User: Which sequences are we starting from?
Model: The target is the DUF4907 domain-containing protein from Filimonas, and the binder is a 90-residue helical miniprotein.
Target: MLLAVVSCKEQKKKESPDDLLPIELKLVQLGEGQWGYDIYVDHKMYIKQDRIPAVSGLHAFVSKEEAEKTGKLVVEKIKKGQVPALSKAEIQQLNITIK
Starting binder: MARRARGGSADDERLLRALERALRRLLRREPRFRRMKRRLRRLADEDDGEETVLQFLLSMDPGVAALADRMPDPRLQRRAARVARRVIRQ

Predicted complex (target, then binder):
Amino acid sequence: MLLAVVSCKEQKKKESPDDLLPIELKLVQLGEGQWGYDIYVDHKMYIKQDRIPAVSGLHAFVSKEEAEKTGKLVVEKIKKGQVPALSKAEIQQLNITIK
Amino acid sequence: MARRARGGSADDERLLRALERALRRLLRREPRFRRMKRRLRRLADEDDGEETVLQFLLSMDPGVAALADRMPDPRLQRRAARVARRVIRQ
């Protein structure tokens, strides 16, 4: 009966760089020429962005690239512990196309 | 000029009330809000900050965002932003 392995030489896990909360930015196509992004923190949905923030009206990003550069700015804010909100000025500085 | 408070205005009030309830539920359930509450309040006091706060809160919950999709009119969106400010200050 070798069914119980009681060897207790479990290596213990010291917190490693891989234990930093993972942040994933996933680009999402919402329709033809319509893009958004999802951001996950620690594998949980953190932000679902289906419109360009801080502009009047309901406008999706027109390209994957513009959605990505916007989402990357939000990810950087999360990494810095900032409120991950984007102002109108920040959107303007990213040169986002408003269709 | 006749006052036409019915129709669109009544629908607007219903949407704004539904948005307020949805925002209160979101903020009650969202641990991240407690950590950023004061910073969100300061942000709301800046120029155009109410809209910035509203848009961030919409990004936290698809159900709340869906309500805002039914408010395409810019005047109604500004009212929605004021609702968001009121909710985060309570």

User: Where does the binder sit?
Model: It covers one continuous patch of the target. The patch includes the strand Y46 to Q49, the loop around R51 and P53 to L58, and the loop from G81 to S87, with K88 in the helix just after it. Binder helices 2 and 3 carry most of the contacts, while helices 4 and 5 reach R51, G57 and L58. Every structure here, and every gain, loss or draw, is a computer's estimate and not a laboratory measurement.

User: Is binding gained or reduced with L43I + A65R?
Model: Gained, by a plain margin in the prediction, so this design becomes the parent sequence. On helix 2, L43 only grazes the target's A85, whereas I43 rests against V83. On helix 4, A65 is a short side chain with little to touch, and R65 reaches the target's K48. The likely reason is extra contact area at both positions, but the two replacements arrive together, so neither can claim the gain.

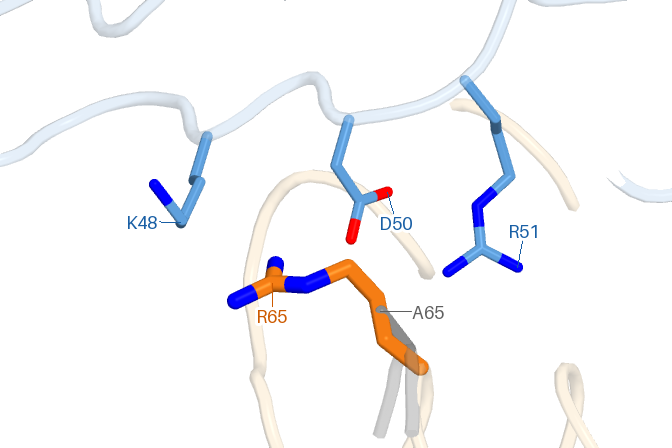
A65R, with the old side chain in gray, the new one in orange and the target's K48, D50 and R51 in blue. Dashes in these pictures mark polar contacts in a single prediction; a bond that most other predictions lack is treated as absent in the text.

User: Does P74D + Q77F sacrifice binding strength?
Model: Yes, a great deal of predicted strength is sacrificed, and the parent sequence stays as it was. Both positions are on helix 5. Q77 hydrogen-bonds to the backbone of the target's G57; F77 gives that up and leans on the target's R51 instead. P74 lightly touches S56, and D74 does little more, grazing S56 and G57. These contacts don't explain so large a drop, and the pair doesn't show which replacement matters more.

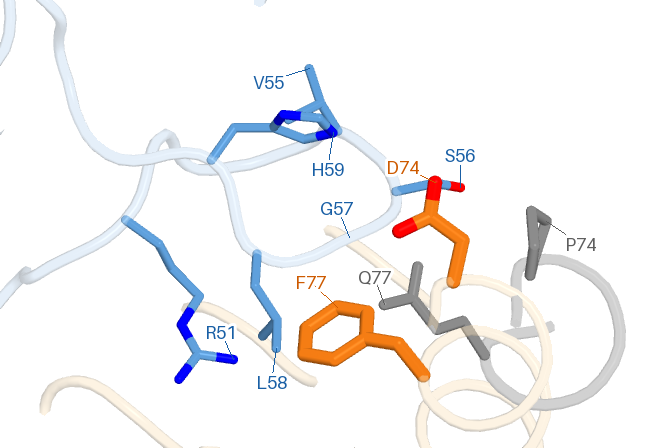
P74D and Q77F beside the target's R51, V55, S56, G57, L58 and H59.

User: Does R65E strengthen how the binder holds onto the target?
Model: No, binding gets much weaker in the prediction, and R65 is kept. On helix 4, R65 lies against the target's K48. E65 forms a salt bridge with the target's R51, but it also brings a negative charge close to the target's D50. That repulsion probably outweighs the new salt bridge. The hydrogen bond from Q77 to G57 disappears as well.

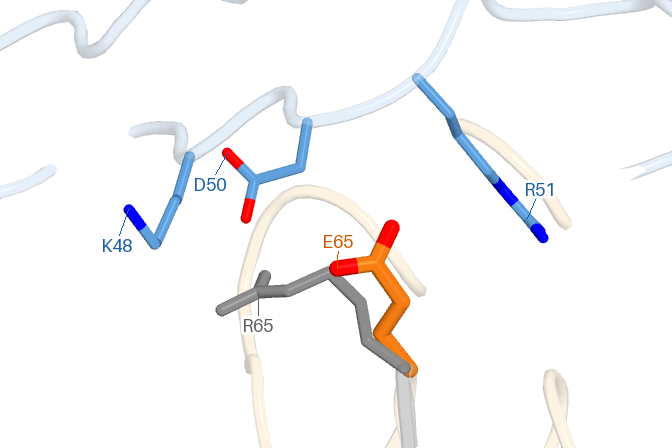
R65E beside the target's K48, D50 and R51.

User: Would you expect L40D to help this binder engage the target?
Model: No, it should hinder engagement severely, so the parent sequence is unchanged. L40 sits on helix 2 and presses against the target's V83, one greasy side chain against another. With D40, the model no longer places the binder on the target with any confidence. The probable cause is a charged group where a nonpolar contact used to be.

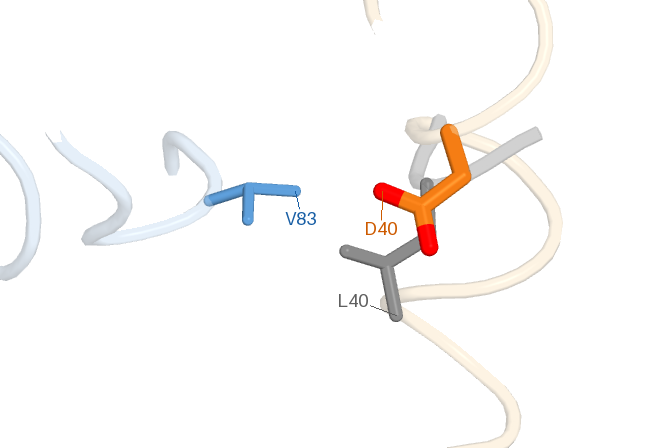
L40D beside the target's V83, with the variant laid onto the earlier design's pose.

User: Is binding gained or reduced with F56S + R65A?
Model: Reduced, and heavily, according to the prediction; neither replacement is carried forward. F56, on helix 3, covers the target's V83, P84 and A85, while R65 on helix 4 touches K48. With S56 and A65 together, no reliable docked arrangement emerges. Both side chains become much smaller, so lost contact area is a reasonable suspect, though this design can't divide the blame between them.

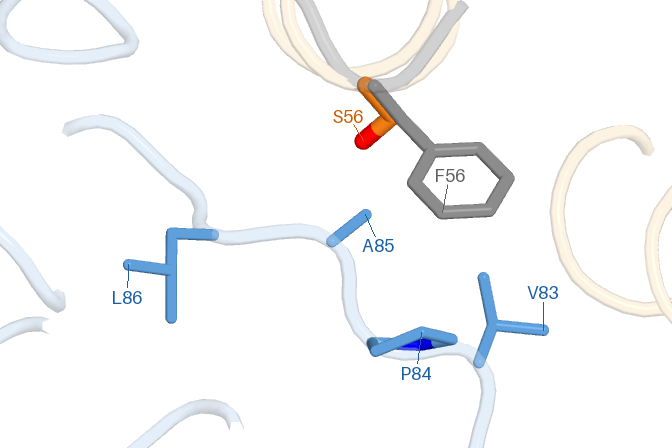
F56S beside the target's V83, P84, A85 and L86, with the variant laid onto the earlier design's pose.

User: Does T52L sacrifice binding strength?
Model: Yes, and the predicted sacrifice is large, so T52 stays. This helix 3 residue sits against the target's A85 and S87. After the replacement, the model can't settle on a trustworthy placement, which leaves no new contacts to read. Leucine is bulkier than threonine and lacks its hydroxyl, so it may suit this spot less well, but that is only an inference.

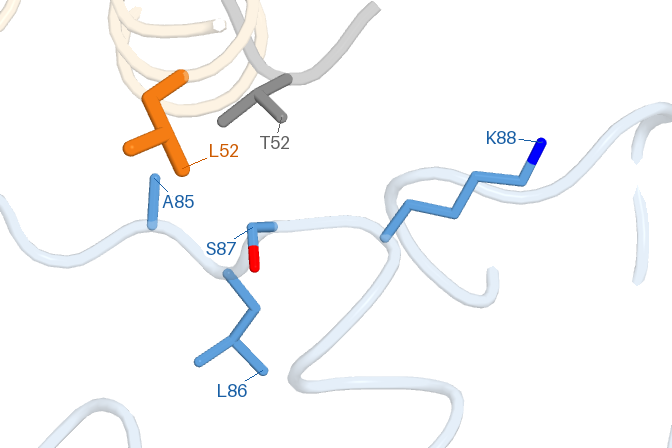
T52L beside the target's A85, L86, S87 and K88.

User: Does R65A + D69S strengthen how the binder holds onto the target?
Model: No, binding gets plainly weaker in the prediction, though the binder still docks. The parent sequence remains. Both positions are on helix 4. A65 loses the contact with the target's K48 and merely brushes R51. D69 makes a salt bridge with the target's R51, while S69 only skims R51 and L58. Serine carries no charge to replace that salt bridge, which probably contributes, but the two effects can't be separated here.

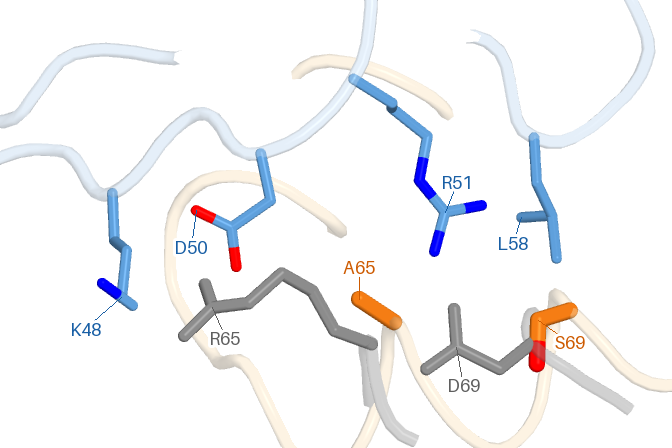
R65A and D69S beside the target's K48, D50, R51 and L58.

User: Would you expect D69Q to help this binder engage the target?
Model: No, it should hinder engagement strongly, and D69 is retained. Q69 trades the salt bridge with the target's R51 for a hydrogen bond to the target's D50. Elsewhere, the binder's D48 picks up a salt bridge with K88, and T52 hydrogen-bonds to the backbone of L86. Those additions don't rescue the design. The simplest inference is that an acid is needed opposite the positively charged R51.

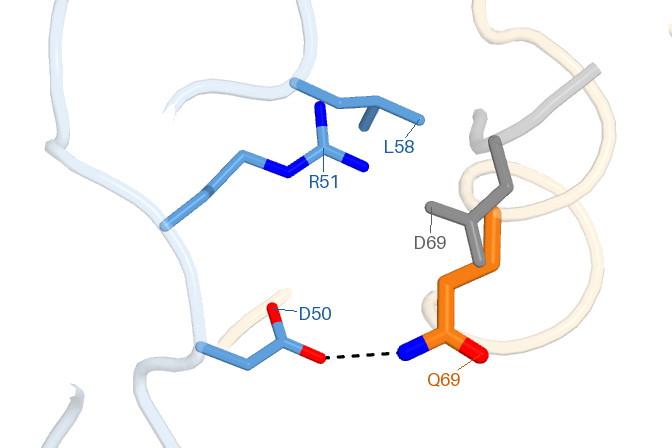
D69Q beside the target's D50, R51 and L58.

User: Is binding gained or reduced with S59D?
Model: Reduced, by a large predicted margin, so the parent sequence keeps S59. This helix 3 residue lies against the target's I47, and its backbone hydrogen-bonds with the backbone of K48. With D59, the docked arrangement is no longer predicted with confidence. A likely problem is placing a charge next to the nonpolar I47.

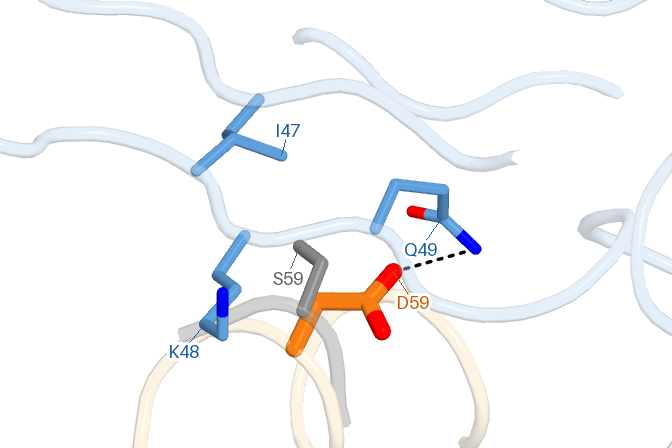
S59D beside the target's I47, K48 and Q49.

User: Does R39I sacrifice binding strength?
Model: Yes, much of it by the prediction, and R39 stays in the parent sequence. On helix 2, R39 touches the target's V83 and its side chain hydrogen-bonds to the backbone of G81. I39 keeps the V83 contact but has no polar group to make that hydrogen bond, which probably explains part of the loss. Other contacts go too: R32 with the backbone of Y46, M36 with P84, and I43 with V83.

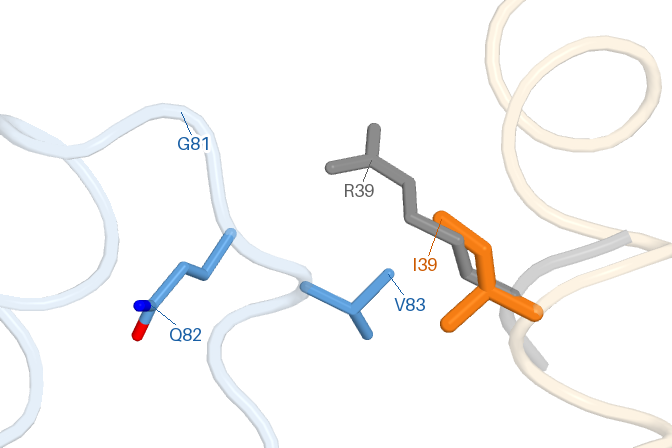
R39I beside the target's G81, Q82 and V83.

User: Does Q55D strengthen how the binder holds onto the target?
Model: Yes, it plainly strengthens predicted binding, and D55 joins the parent sequence. On helix 3, Q55 rests on the target's P53. D55 keeps that contact and adds a hydrogen bond to the target's Q49. T52 also gains a hydrogen bond to the backbone of L86, while E51 loses A54 and R65 loses K48. The shorter, charged side chain seems to suit this partly polar spot, at least as an inference.

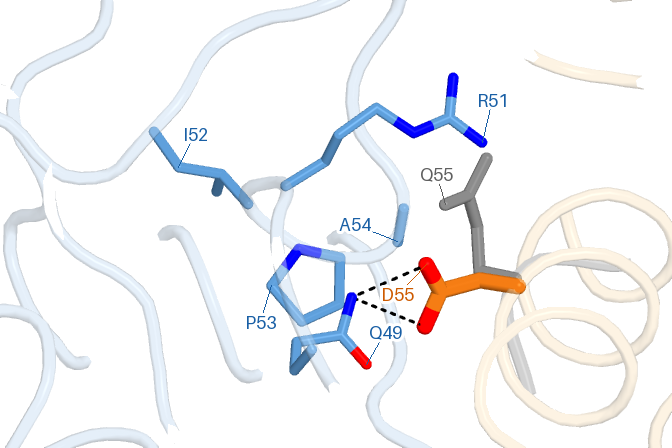
Q55D beside the target's Q49, R51, I52, P53 and A54.

User: Would you expect E51R to help this binder engage the target?
Model: Yes, it should help by a plain margin, and the design becomes the new parent sequence. At the start of helix 3, E51 only grazes the target's A54. The binder's R51 instead hydrogen-bonds to the backbone of V55. Nearby, D55 switches its hydrogen bond from Q49 to the backbone of A54, and T52 lets go of L86. Arginine's length and polar end plausibly let it use a loop that glutamate hardly touches.

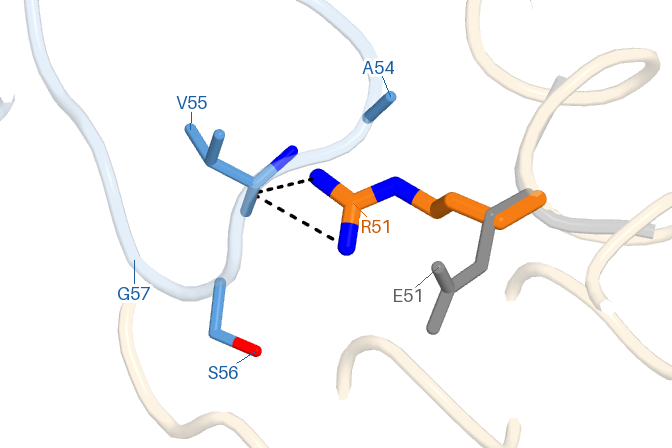
E51R beside the target's A54, V55, S56 and G57.

User: Is binding gained or reduced with S59A?
Model: Neither; it's predicted to be about the same, and the parent sequence keeps S59. A59 preserves the backbone-to-backbone hydrogen bond with the target's K48. That bond doesn't use the side chain, which likely explains why losing serine's hydroxyl costs so little. Contacts shuffle elsewhere: M36 leaves V83 and P84 and R32 loses its bond to Y46, while M60 settles on Y46 and R65 returns to K48.

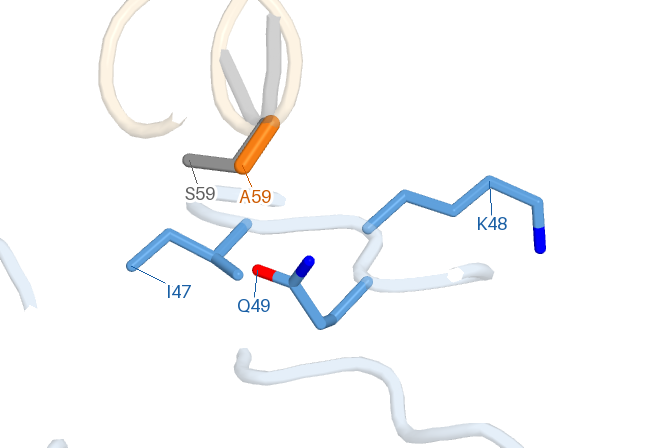
S59A beside the target's I47, K48 and Q49.

User: Does I43M sacrifice binding strength?
Model: No, predicted strength is preserved, but with no clear gain I43 remains. On helix 2, I43 lies against the target's V83; M43 does the same and also reaches A85. S59 touches I47 and R65 touches K48 in this design too. Both side chains at 43 are nonpolar, so they probably serve this greasy patch about equally well.

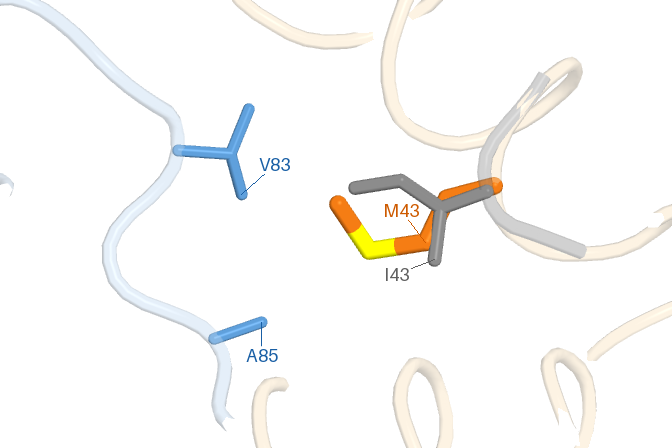
I43M beside the target's V83 and A85.

User: Does Q77K strengthen how the binder holds onto the target?
Model: No, predicted binding stays roughly where it was, and Q77 is kept. On helix 5, Q77 touches the target's G57 and hydrogen-bonds to its backbone, while K77 makes no lasting contact. Meanwhile, R32 leaves the backbone of Y46 and forms a salt bridge with the target's D18. The Q77 bond therefore looks dispensable, so its loss alone is unlikely to account for the steep drop with P74D + Q77F.

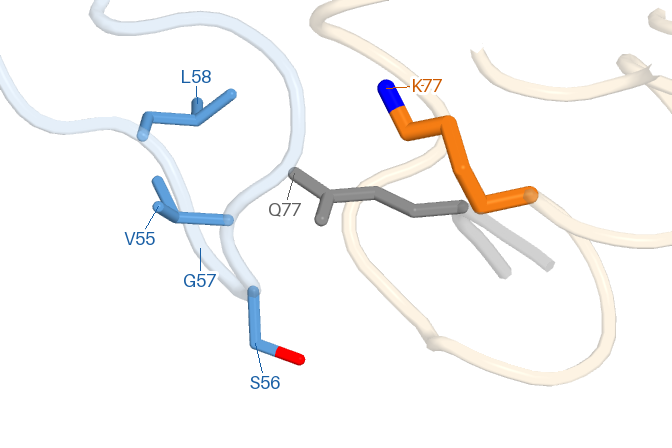
Q77K beside the target's V55, S56, G57 and L58.

User: Would you expect F56L to help this binder engage the target?
Model: No, engagement seems unaffected in the prediction, and the parent sequence keeps F56. On helix 3, F56 covers the target's V83, P84 and A85; L56 still covers P84 and A85 but lets go of V83. M36 loses P84, while S59 gains I47 and R65 gains K48. Leucine is also large and nonpolar, which suggests that an aromatic ring isn't essential here.

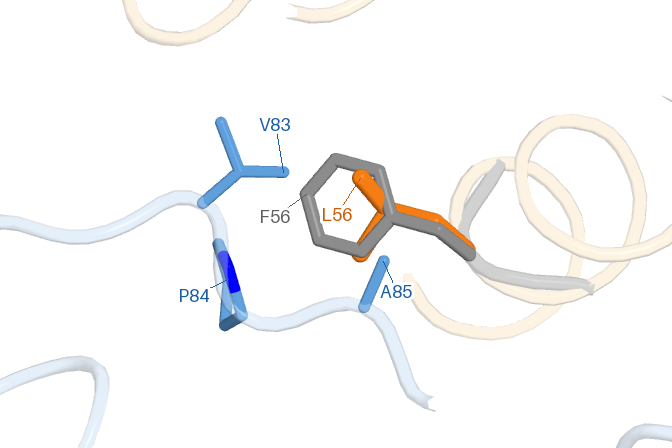
F56L beside the target's V83, P84 and A85.

User: Is binding gained or reduced with R39M + F56R?
Model: Reduced, and by a large margin in the prediction, so the parent sequence stands. R39 hydrogen-bonds to the backbone of the target's G81 and touches V83, while F56 covers V83, P84 and A85. With M39 and R56, the model finds no dependable placement on the target. A charge at 56 and the loss of a polar group at 39 both look unfavorable, but the pair doesn't separate them.

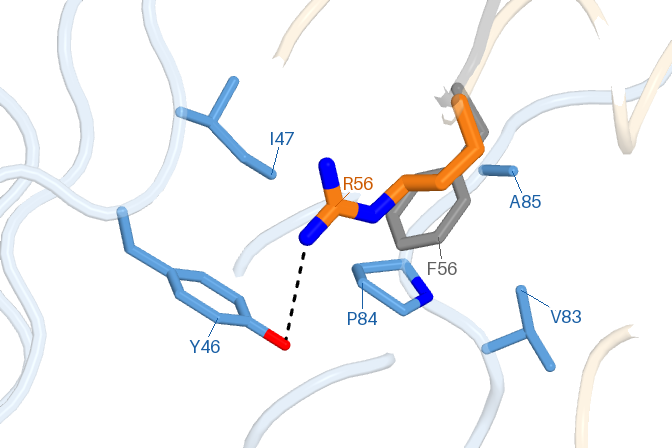
F56R beside the target's Y46, I47, V83, P84 and A85.

User: Which design comes out best overall?
Model: The best is the parent sequence carrying L43I, A65R, Q55D and E51R, which is predicted to be far better than the starting binder.
Final binder: MARRARGGSADDERLLRALERALRRLLRREPRFRRMKRRLRRIADEDDGERTVLDFLLSMDPGVRALADRMPDPRLQRRAARVARRVIRQ

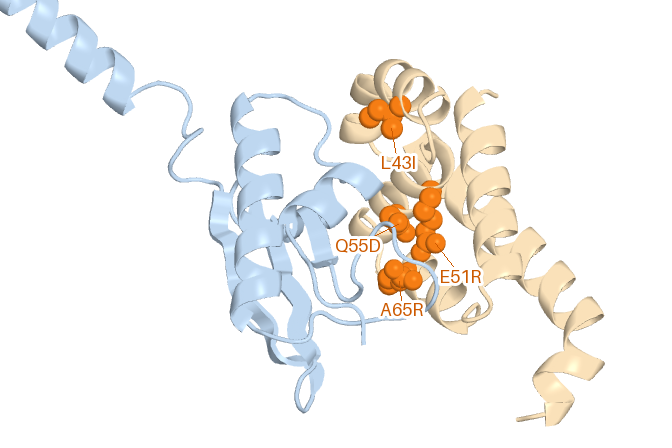
The whole final complex, with the target in pale blue, the binder in pale orange and the side chains that differ from the start as orange spheres.

User: What does this target want from a binder?
Model: The predictions favor a nonpolar core on helices 2 and 3, facing the target's V83, P84 and A85. L40 belongs there, and an acid in its place is costly. Position 43 accepts isoleucine or methionine, and position 56 accepts phenylalanine or leucine. Serine or arginine at 56 appears only in failing pairs, so the case against them is strong but not isolated.

Around that core, specific polar contacts matter. R39 should keep its hydrogen bond to the backbone of G81, since isoleucine keeps the V83 contact and still falls far behind. T52 is best left alone beside A85 and S87, because leucine is predicted to do much worse. Position 59 needs a small, uncharged side chain, serine or alanine, next to I47 and K48; aspartate is a poor choice.

At the P53 to V55 loop, the predictions favor aspartate at 55 and arginine at 51, each of which improves the design on its own. On helix 4, D69 should stay acidic to pair with the target's R51. At 65, avoid glutamate near the target's D50. Arginine is preferred there, though its benefit is never tested apart from other replacements. Position 77 is more forgiving, as glutamine and lysine perform alike, but phenylalanine there combined with aspartate at 74 is best avoided as a pair.

The broad lesson is to match greasy with greasy at V83 to A85, place opposite charges at the target's R51, and reach for exposed backbone in the loops. A new contact isn't proof of a better binder: R65E and D69Q both gain one and are still predicted to be far worse.